The target is a mobile element protein from Sporomusa, possibly just one domain of it. The binding site is almost entirely helical, mixing hydrophobic side chains with acidic and basic ones. The binder is a 120-residue nanobody, numbered sequentially along its chain rather than by an antibody scheme.

Target sequence: MGRYTKTLYKLTKANQMTALYGEFILKARSSCERDYYFRLQANWLRKAEALEARLRGLSRKGRRRDA

Starting nanobody: QVQLQESGGGLVQPGGSLRLSCAASGLTGSVLYMSWYRQAPGKERELVATTFGSGGFAQYADSVKGRFTISRDNAKNTVSLQMNSLKPEDTAVYYCNLIEDVNGDLRDYWGQGTQVTVSS

The two are predicted to dock like this:
Amino acid sequence: MGRYTKTLYKLTKANQMTALYGEFILKARSSCERDYYFRLQANWLRKAEALEARLRGLSRKGRRRDA
Amino acid sequence: QVQLQESGGGLVQPGGSLRLSCAASGLTGSVLYMSWYRQAPGKERELVATTFGSGGFAQYADSVKGRFTISRDNAKNTVSLQMNSLKPEDTAVYYCNLIEDVNGDLRDYWGQGTQVTVSS
């Protein structure tokens, strides 16, 4: 499995976790509980942003024919 | 001290549209989330929409998906909520919320609220 495909797999996981904690945020019963899930979701969102940037870099390397 | 100023509320007929805005000032840390909540009479405040960081991620309550769009202008630290196809059930006071991350400590800030009334 190449670096692009491995990175995409990790991004898919991060997006799944983001969605999971998004549901917990929407259903939270207290401000304390909601802030807890916001913190967890933020960690996954930051990871997703880094993985997206990595994918963009891997795509540029794949365009070796461009001057 | 962070201050949030909402604007754009009002009275509109069912099926109409409104655009809410919220401007943030006084930030010392990084903005983690900007969100809109609403509270109808006799109900608890509920999350309507939220956006993360610079605005590449958004999520919505099921009741507003496809009708409302949250967006952010990072240069002005402003979040907006475009509300289309409004229903009487959307009547509420809408509150802007900002979560600031100060060295891992999450701090909530709230606006004063803006009234949205959807009535025939």
């Amino acid at each position: 499995m190449g670096r692009y495909t491995k990175t995409l797999y990790k991004l898919t996981k991060a997006n799944q976790m983001t969605a999971l904690y998004g549901e917990f945020i929407l259903k939270a019963r207290s401000s304390c509980e909601r802030d807890y899930y916001f913190r967890l979701q933020a960690n996954w969102l930051r990871k997703a942003e880094a993985l997206e940037a990595r994918l963009r870099g891997l795509s540029r390397k794949g365009r070796r024919r461009d001057a | 001290q962070v201050q949030l100023q909402e604007s754009g509320g009002g009275l509109v007929q069912p099926g109409g549209s409104l655009r809410l805005s919220c401007a943030a000032s006084g930030l010392t840390g990084s903005v983690l989330y900007m969100s809109w909540y609403r509270q109808a009479p006799g109900k608890e405040r509920e999350l309507v929409a939220t956006t993360f960081g610079s605005g590449g991620f958004a999520q919505y309550a099921d009741s507003v998906k496809g009708r409302f769009t949250i967006s952010r202008d990072n240069a002005k630290n402003t979040v907006s909520l475009q509300m289309n196809s409004l229903k009487p059930e959307d009547t509420a006071v809408y509150y802007c919320n900002l979560i600031e991350d100060v060295n891992g400590d999450l701090r909530d800030y709230w606006g004063q609220g803006t009234q949205v009334t959807v009535s025939s």

Every structure and outcome here is a computer prediction, not a laboratory measurement.

At the start, the binder's CDR1 and CDR2 loops cover target F38, Q41, A42 and L45. CDR3 reaches target F38, R39 and R46, while the framework meets target L26 and R34. Each step changes the parent, meaning the best design so far, and is compared with it.

Q: Suppose we change F to L at position 52, D to Y at 101 and L to T at 106. Would the variant outbind the parent?

A: Probably not; it is predicted to fall far short. In the parent, F52 rests on target A42 and L45, D101 forms a salt bridge with target R46, and L106 lies against target R39. The variant has no reliable pose, so smaller side chains and a lost charge are only suspects.

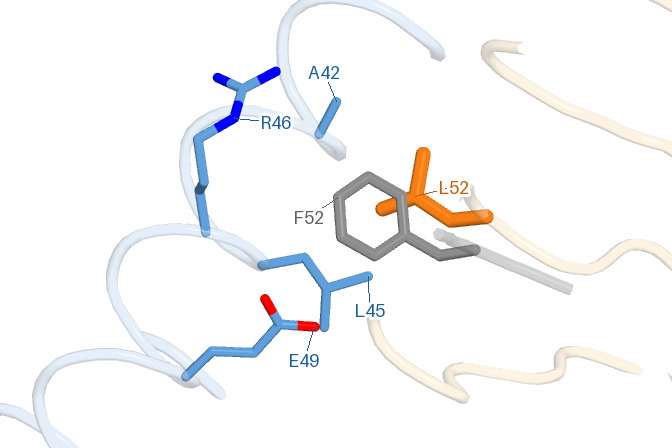
F to L at 52 near target A42 and L45, with the old side chain gray, the new one orange and target residues blue. Throughout, dashed lines are the polar contacts of just the one model drawn; the discussion ignores those that don't recur across predictions.

Q: Are S to E at position 35, F to G at 57 and G to S at 104 likely to make the binder stickier?

A: No, likely far less sticky. The parent's S35 grazes target F38, F57 covers target T18, Q41 and L45, and the G104 backbone hydrogen-bonds to target R39. The variant cannot be placed confidently. Removing a ring or putting a charge beside target F38 could each be costly.

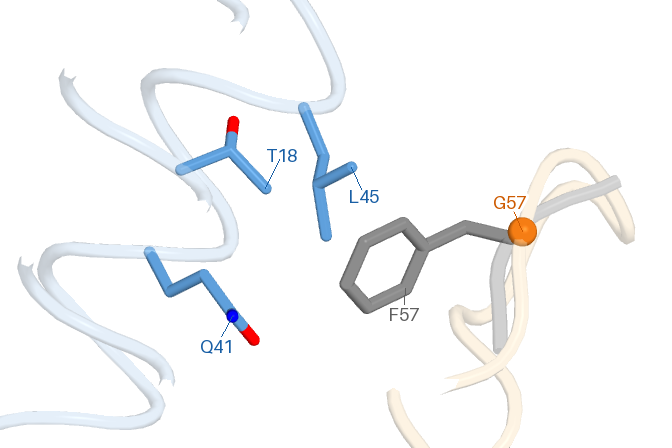
F to G at 57 near target T18, Q41 and L45, with the variant laid onto the earlier pose.

Q: What is the expected outcome of L to Y at position 32, F to V at 52 and F to L at 57?

A: Binding is likely severely impaired, and again no dependable pose emerges. All three original residues touch the hydrophobic patch around target A42 and L45. Shrinking two while enlarging the third may spoil the fit.

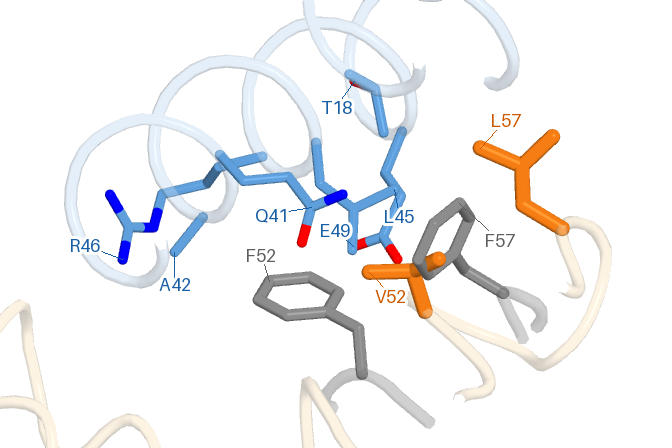
F to V at 52 and F to L at 57, near target T18, A42 and L45.

Q: Weaker or stronger: the binder with F to Y at position 52, L to E at 106 and D to H at 108?

A: Much weaker, by prediction. The changes add a hydroxyl near target L45, put an acid where leucine met target R39, and remove an acid beside target D35. The last two sound helpful, but without a trustworthy pose we cannot see what they do.

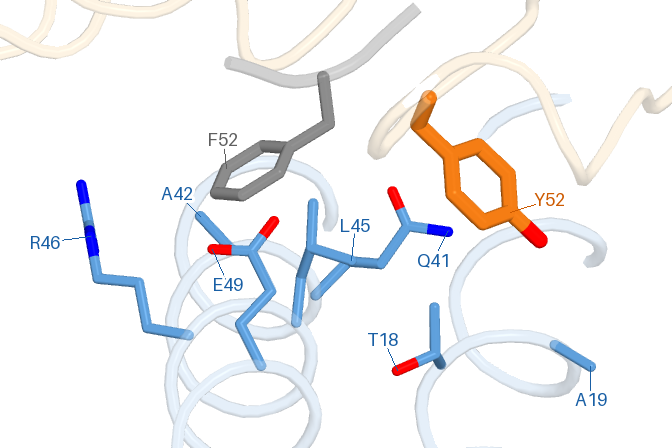
F to Y at 52, near target A42 and L45.

Q: If built with G to R at position 55, G to Y at 104 and D to W at 108, would the binder beat the parent?

A: Most likely, yes. In CDR3, W108 replaces a like-charge encounter with a hydrogen bond to target D35 and packs against target D35 and R39. Y104 lies on target R46, whereas the glycine's backbone bonded to target R39. In CDR2, R55 just reaches target E52.

The pose shifts: the binder's S54 backbone now bonds to target E49, while F52 leaves target A42. Relieved repulsion and broader packing plausibly help, though no single change can take the credit. This variant becomes the parent.

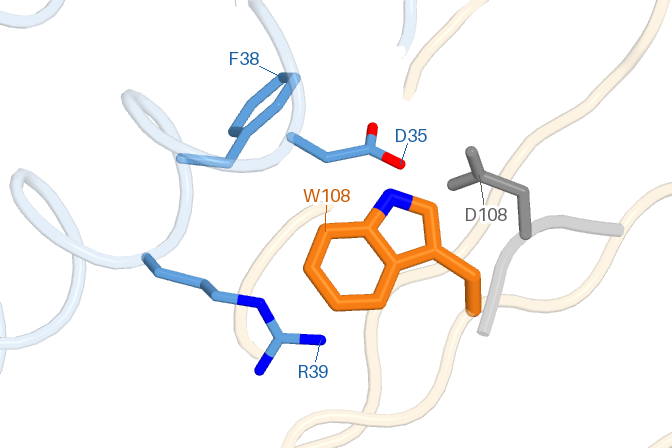
D to W at 108, near target D35, F38 and R39.

Q: Should T to Y at position 50, F to W at 52 and S to K at 54 make the binder stickier?

A: No, likely less sticky. Y50 gains packing on target I25, L26 and F38, and W52 keeps the phenylalanine's contacts with target T18 and L45. But K54 only brushes target E49, where serine hydrogen-bonded to both E49 and E52. Those bonds may matter more than the added bulk.

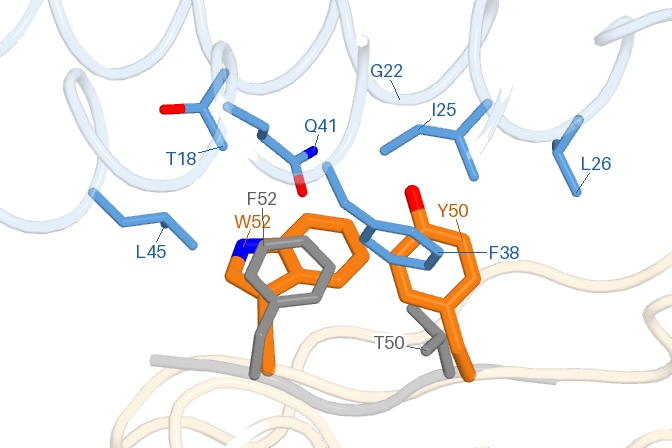
T to Y at 50 and F to W at 52, near target I25, L26, F38 and L45.

Q: How is binding expected to respond to S to L at position 35, F to Y at 52 and D to E at 101?

A: It is likely impaired. L35 packs against target F38 more fully than serine did, Y52 still meets target T18 and L45, and E101 keeps the salt bridge to target R46. Framework L47 moves from target R34 to L26. These contacts do not explain the decline.

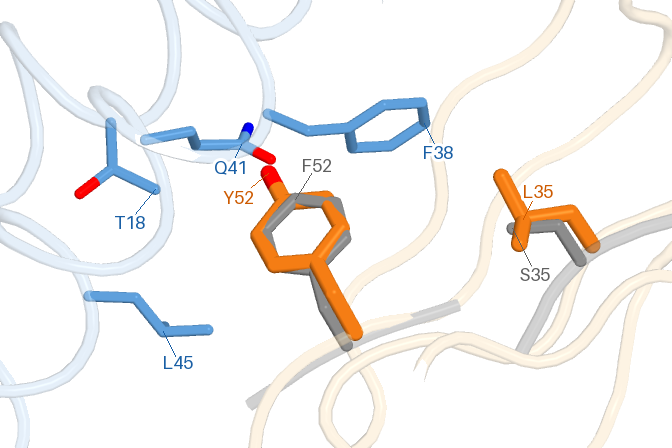
F to Y at 52 and S to L at 35, near target T18, F38 and L45.

Q: Is the binder weaker or stronger with S to R at position 30, R to G at 55 and W to D at 108?

A: Weaker, the prediction says. Neither R30 nor G55 holds a steady contact, and D108 gives up tryptophan's packing and hydrogen bond to face target D35 with the same charge. The pose slips back toward the starting arrangement. Y104 is still present, so it seems unable to sustain the earlier gain in this setting.

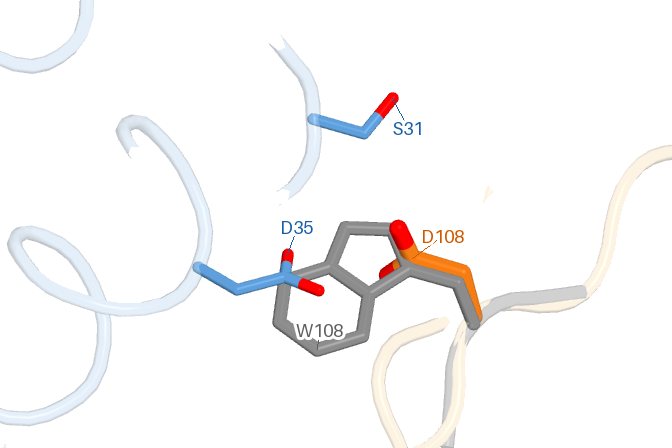
W to D at 108 near target S31 and D35, with the old binder laid onto the new pose.

Q: Would a variant with L to F at position 32, Y to H at 33 and W to F at 108 outbind the parent?

A: Probably not; they would be about even. F32 adds target F38 and Q41 to leucine's contacts with A42 and L45. H33 keeps the hydrogen bond to target Q41 but loses the one to the A42 backbone. F108 trades target D35 and R39 for F38. Gains and losses seem to cancel, and the parent stays.

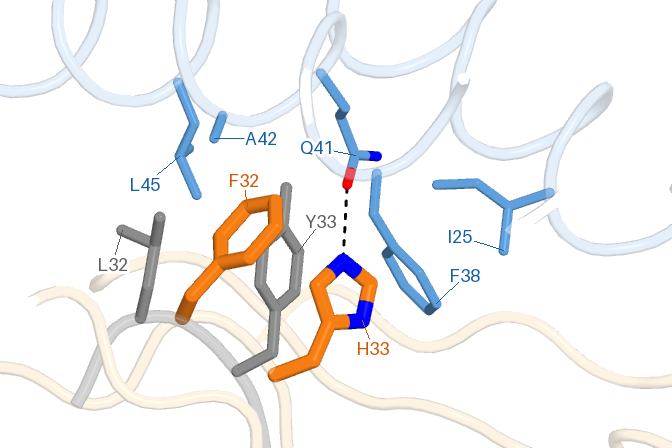
Y to H at 33 and L to F at 32, near target F38, Q41, A42 and L45.

Q: Are T to P at position 50, Y to E at 104 and L to I at 106 likely to add stickiness?

A: No, the binder is likely far less sticky, and its pose is uncertain. In the parent, T50 skims target F38, Y104 lies on target R46 and L106 on target R39. Proline may distort the binder's strand, and glutamate may be a poor substitute for a ring despite the nearby positive charge.

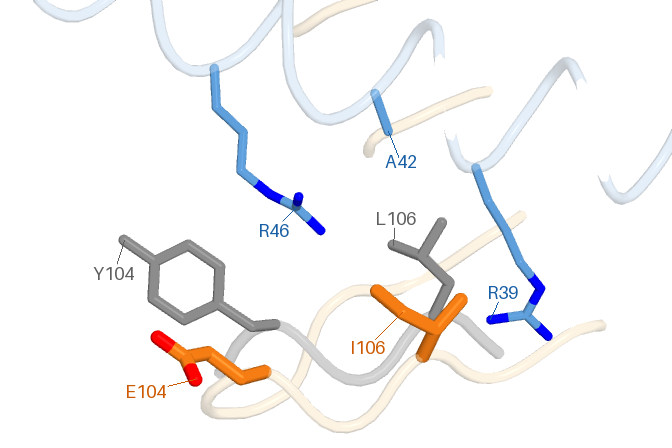
L to I at 106 and Y to E at 104 near target R39 and R46, with the variant laid onto the earlier pose.

Q: What should we expect from S to R at position 30 and F to R at 57?

A: Binding is likely improved. Neither old residue has a steady contact in the parent. R30 now forms a salt bridge with target E49, R57 lightly touches target N15 and T18, and W108 adds packing on target F38. Positive charge appears to suit this acidic end of the site. R30 found no partner when combined with G55 and D108, so its value probably depends on the pose. Both arginines carry forward.

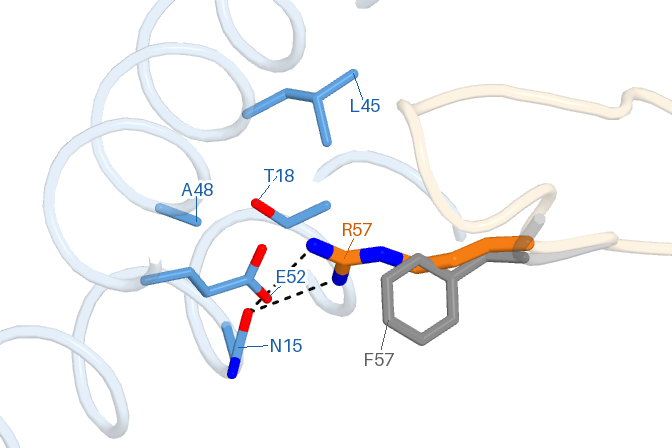
F to R at 57, near target N15, T18 and E52.

Q: Weaker or stronger: R to G at position 55 with R to L at 57?

A: Weaker, as modelled. The parent's R55 now has a salt bridge to target E52, and R57 skims target N15 and T18. Neither replacement holds a contact, and the binder's S54 loses its backbone bond to target E49. This supports a role for positive charge in CDR2.

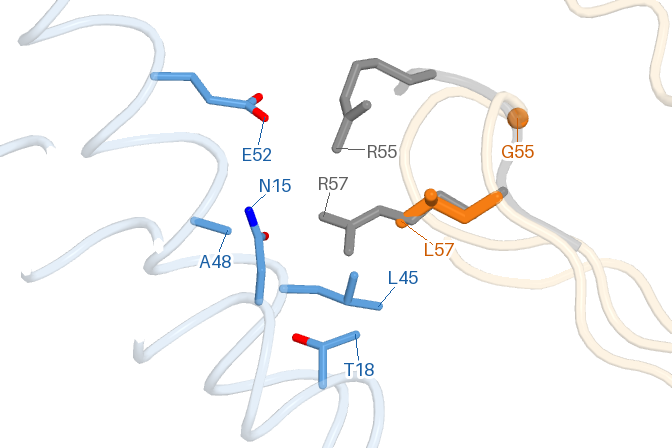
R to L at 57 and R to G at 55, near target N15, T18 and E52.

Q: Assuming we make R to L at position 55, I to L at 99 and L to W at 106, would the variant beat the parent?

A: Probably not; it is expected to fall far short. L55 loses the bridge to target E52, and L99 loses isoleucine's contact with target F38. W106 adds target A42 to its contact with R39, but W108 comes off target D35 and R39, perhaps crowded by the new ring.

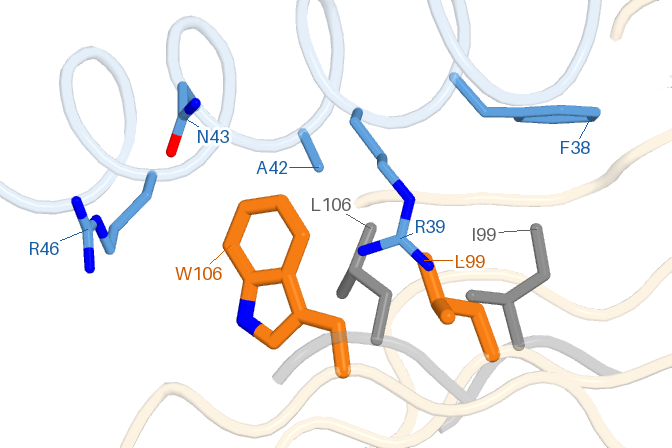
L to W at 106 and I to L at 99, near target F38, R39 and A42.

Q: Will G to E at position 53, S to D at 54 and W to N at 108 make the binder stickier?

A: No, likely much less sticky. E53 puts a negative charge near target E49, which glycine only grazed, and D54 loses serine's backbone bond to that residue. N108 merely brushes target D35, where tryptophan covered D35, F38 and R39. Repulsion and lost packing probably add up.

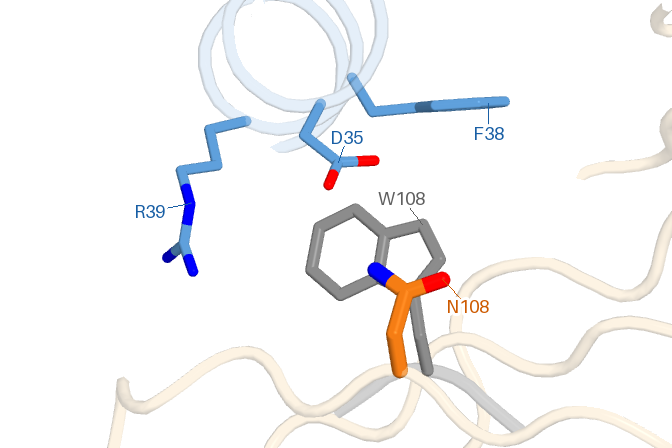
W to N at 108, near target D35, F38 and R39.

Q: What is the expected result of R to P at position 30, L to T at 32 and I to Y at 99?

A: Binding is likely impaired. P30 loses the salt bridge to target E49, and T32 hardly reaches target A42 and L45, which leucine covered. Y99 stays on target F38 and adds a hydrogen bond to target D35, apparently too little to compensate.

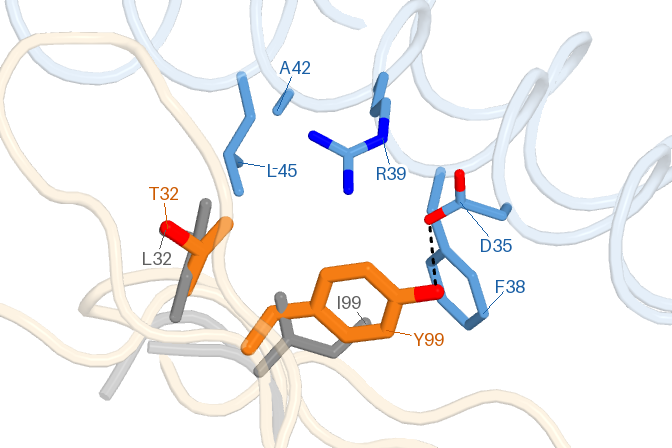
I to Y at 99 and L to T at 32, near target D35, F38, A42 and L45.

Q: Do Y to F at position 33 and I to L at 99 leave the binder weaker or stronger?

A: Weaker, in the prediction. F33 packs more widely than tyrosine but, lacking the hydroxyl, cannot bond to target Q41 or the A42 backbone. L99 again loses target F38, and R55's bridge to target E52 disappears. Even conservative changes can remove specific contacts.

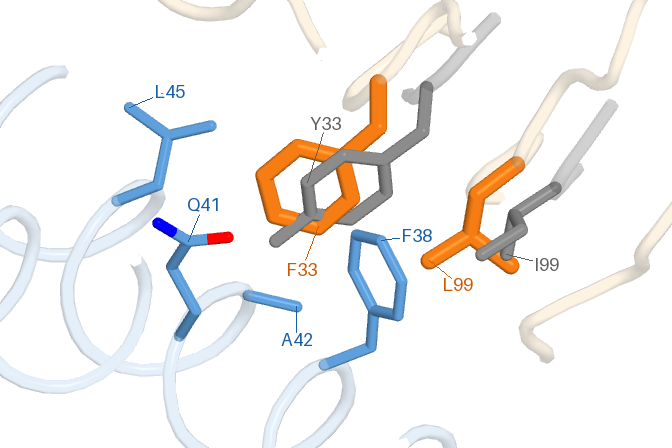
Y to F at 33 and I to L at 99, near target F38, Q41 and A42.

Q: Would a binder with Y to G at position 104 and W to D at 108 outdo the parent?

A: Probably not; it is predicted to trail far behind. Both starting residues return, and neither holds a steady contact. The packing on target R46, D35, F38 and R39 that the two rings supplied is gone. R57 gains a bridge to target E52, but charge in CDR2 apparently cannot replace this pair.

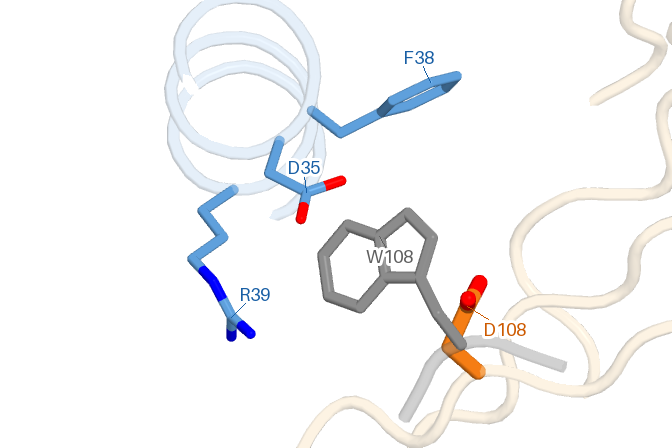
W to D at 108, near target D35, F38 and R39.

Q: Are G to S at position 56, A to K at 58 and R to V at 107 likely to make the binder stickier?

A: Yes, likely stickier. None of these positions steadily touches the target, before or after. Their neighbors gain instead: F52 packs on target Q41, S54 adds a hydrogen bond to target E49, and R57 rests on target L45. The changes may settle the loops, though their own contacts offer no explanation. All three carry forward.

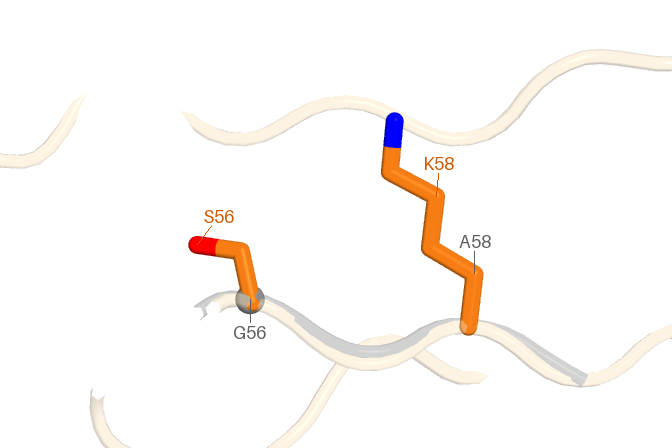
G to S at 56 and A to K at 58, with no target residue close enough to draw.

Q: What binding outcome is expected from Y to S at position 33 and Q to F at 59?

A: It is likely severely impaired, with no convincing pose. The parent's Y33 packs on target F38 and Q41 and supplies two hydrogen bonds, while Q59 lies against target G22. Serine is probably too short for tyrosine's job, and phenylalanine may crowd the target helix.

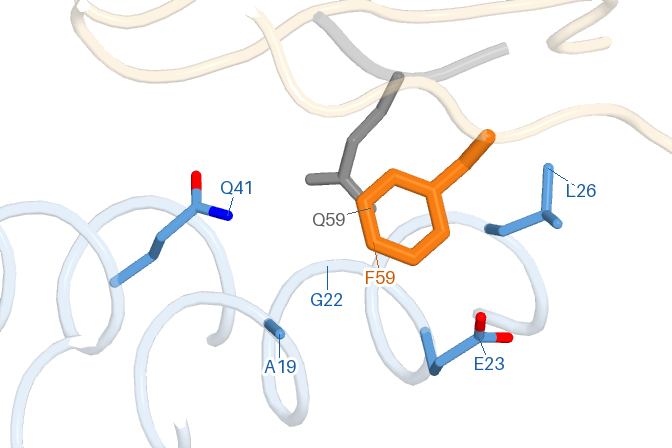
Q to F at 59, near target G22, E23 and L26.

The best design overall is the one from step 18. It carries R30, R55, S56, R57, K58, Y104, V107 and W108, and is predicted to bind far better than the start, with a confidently modelled interface.

Final nanobody: QVQLQESGGGLVQPGGSLRLSCAASGLTGRVLYMSWYRQAPGKERELVATTFGSRSRKQYADSVKGRFTISRDNAKNTVSLQMNSLKPEDTAVYYCNLIEDVNYDLVWYWGQGTQVTVSS

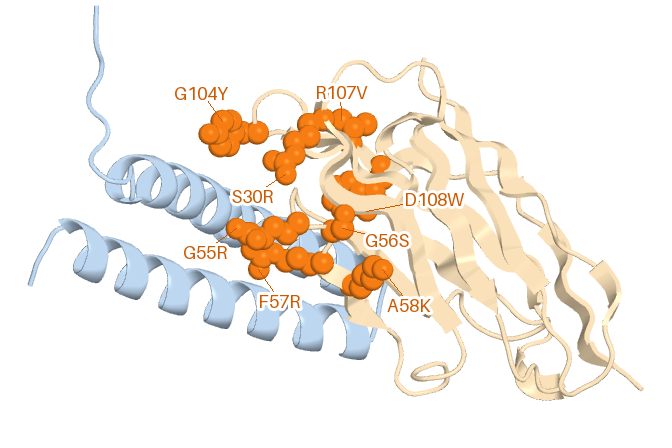
The final complex, with the target pale blue, the binder pale orange and side chains that differ from the start as orange spheres.

The predictions favor a hydrophobic center on target F38, A42 and L45, supplied by binder L32, Y33, F52 and I99, with a hydrogen-bonding ring at 33 to reach target Q41. At the acidic end, they favor arginines at binder positions 30, 55 and 57 and a serine at 54, facing target E49 and E52. In CDR3, they favor rings at 104 and 108 and leucine at 106, lying along target R46, R39 and D35, with D101 and D105 pairing with those two arginines. Framework Y37 and L47 hold the edge at target R34 and L26.

The predictions disfavor acids facing target D35 or E49, small side chains at 33 or 108, and extra bulk that comes at the cost of hydrogen bonds. Every variant that replaces binder F52, I99 or L106 also fares worse. Because changes always come in groups, these preferences are inferences about combinations rather than proven effects of single residues.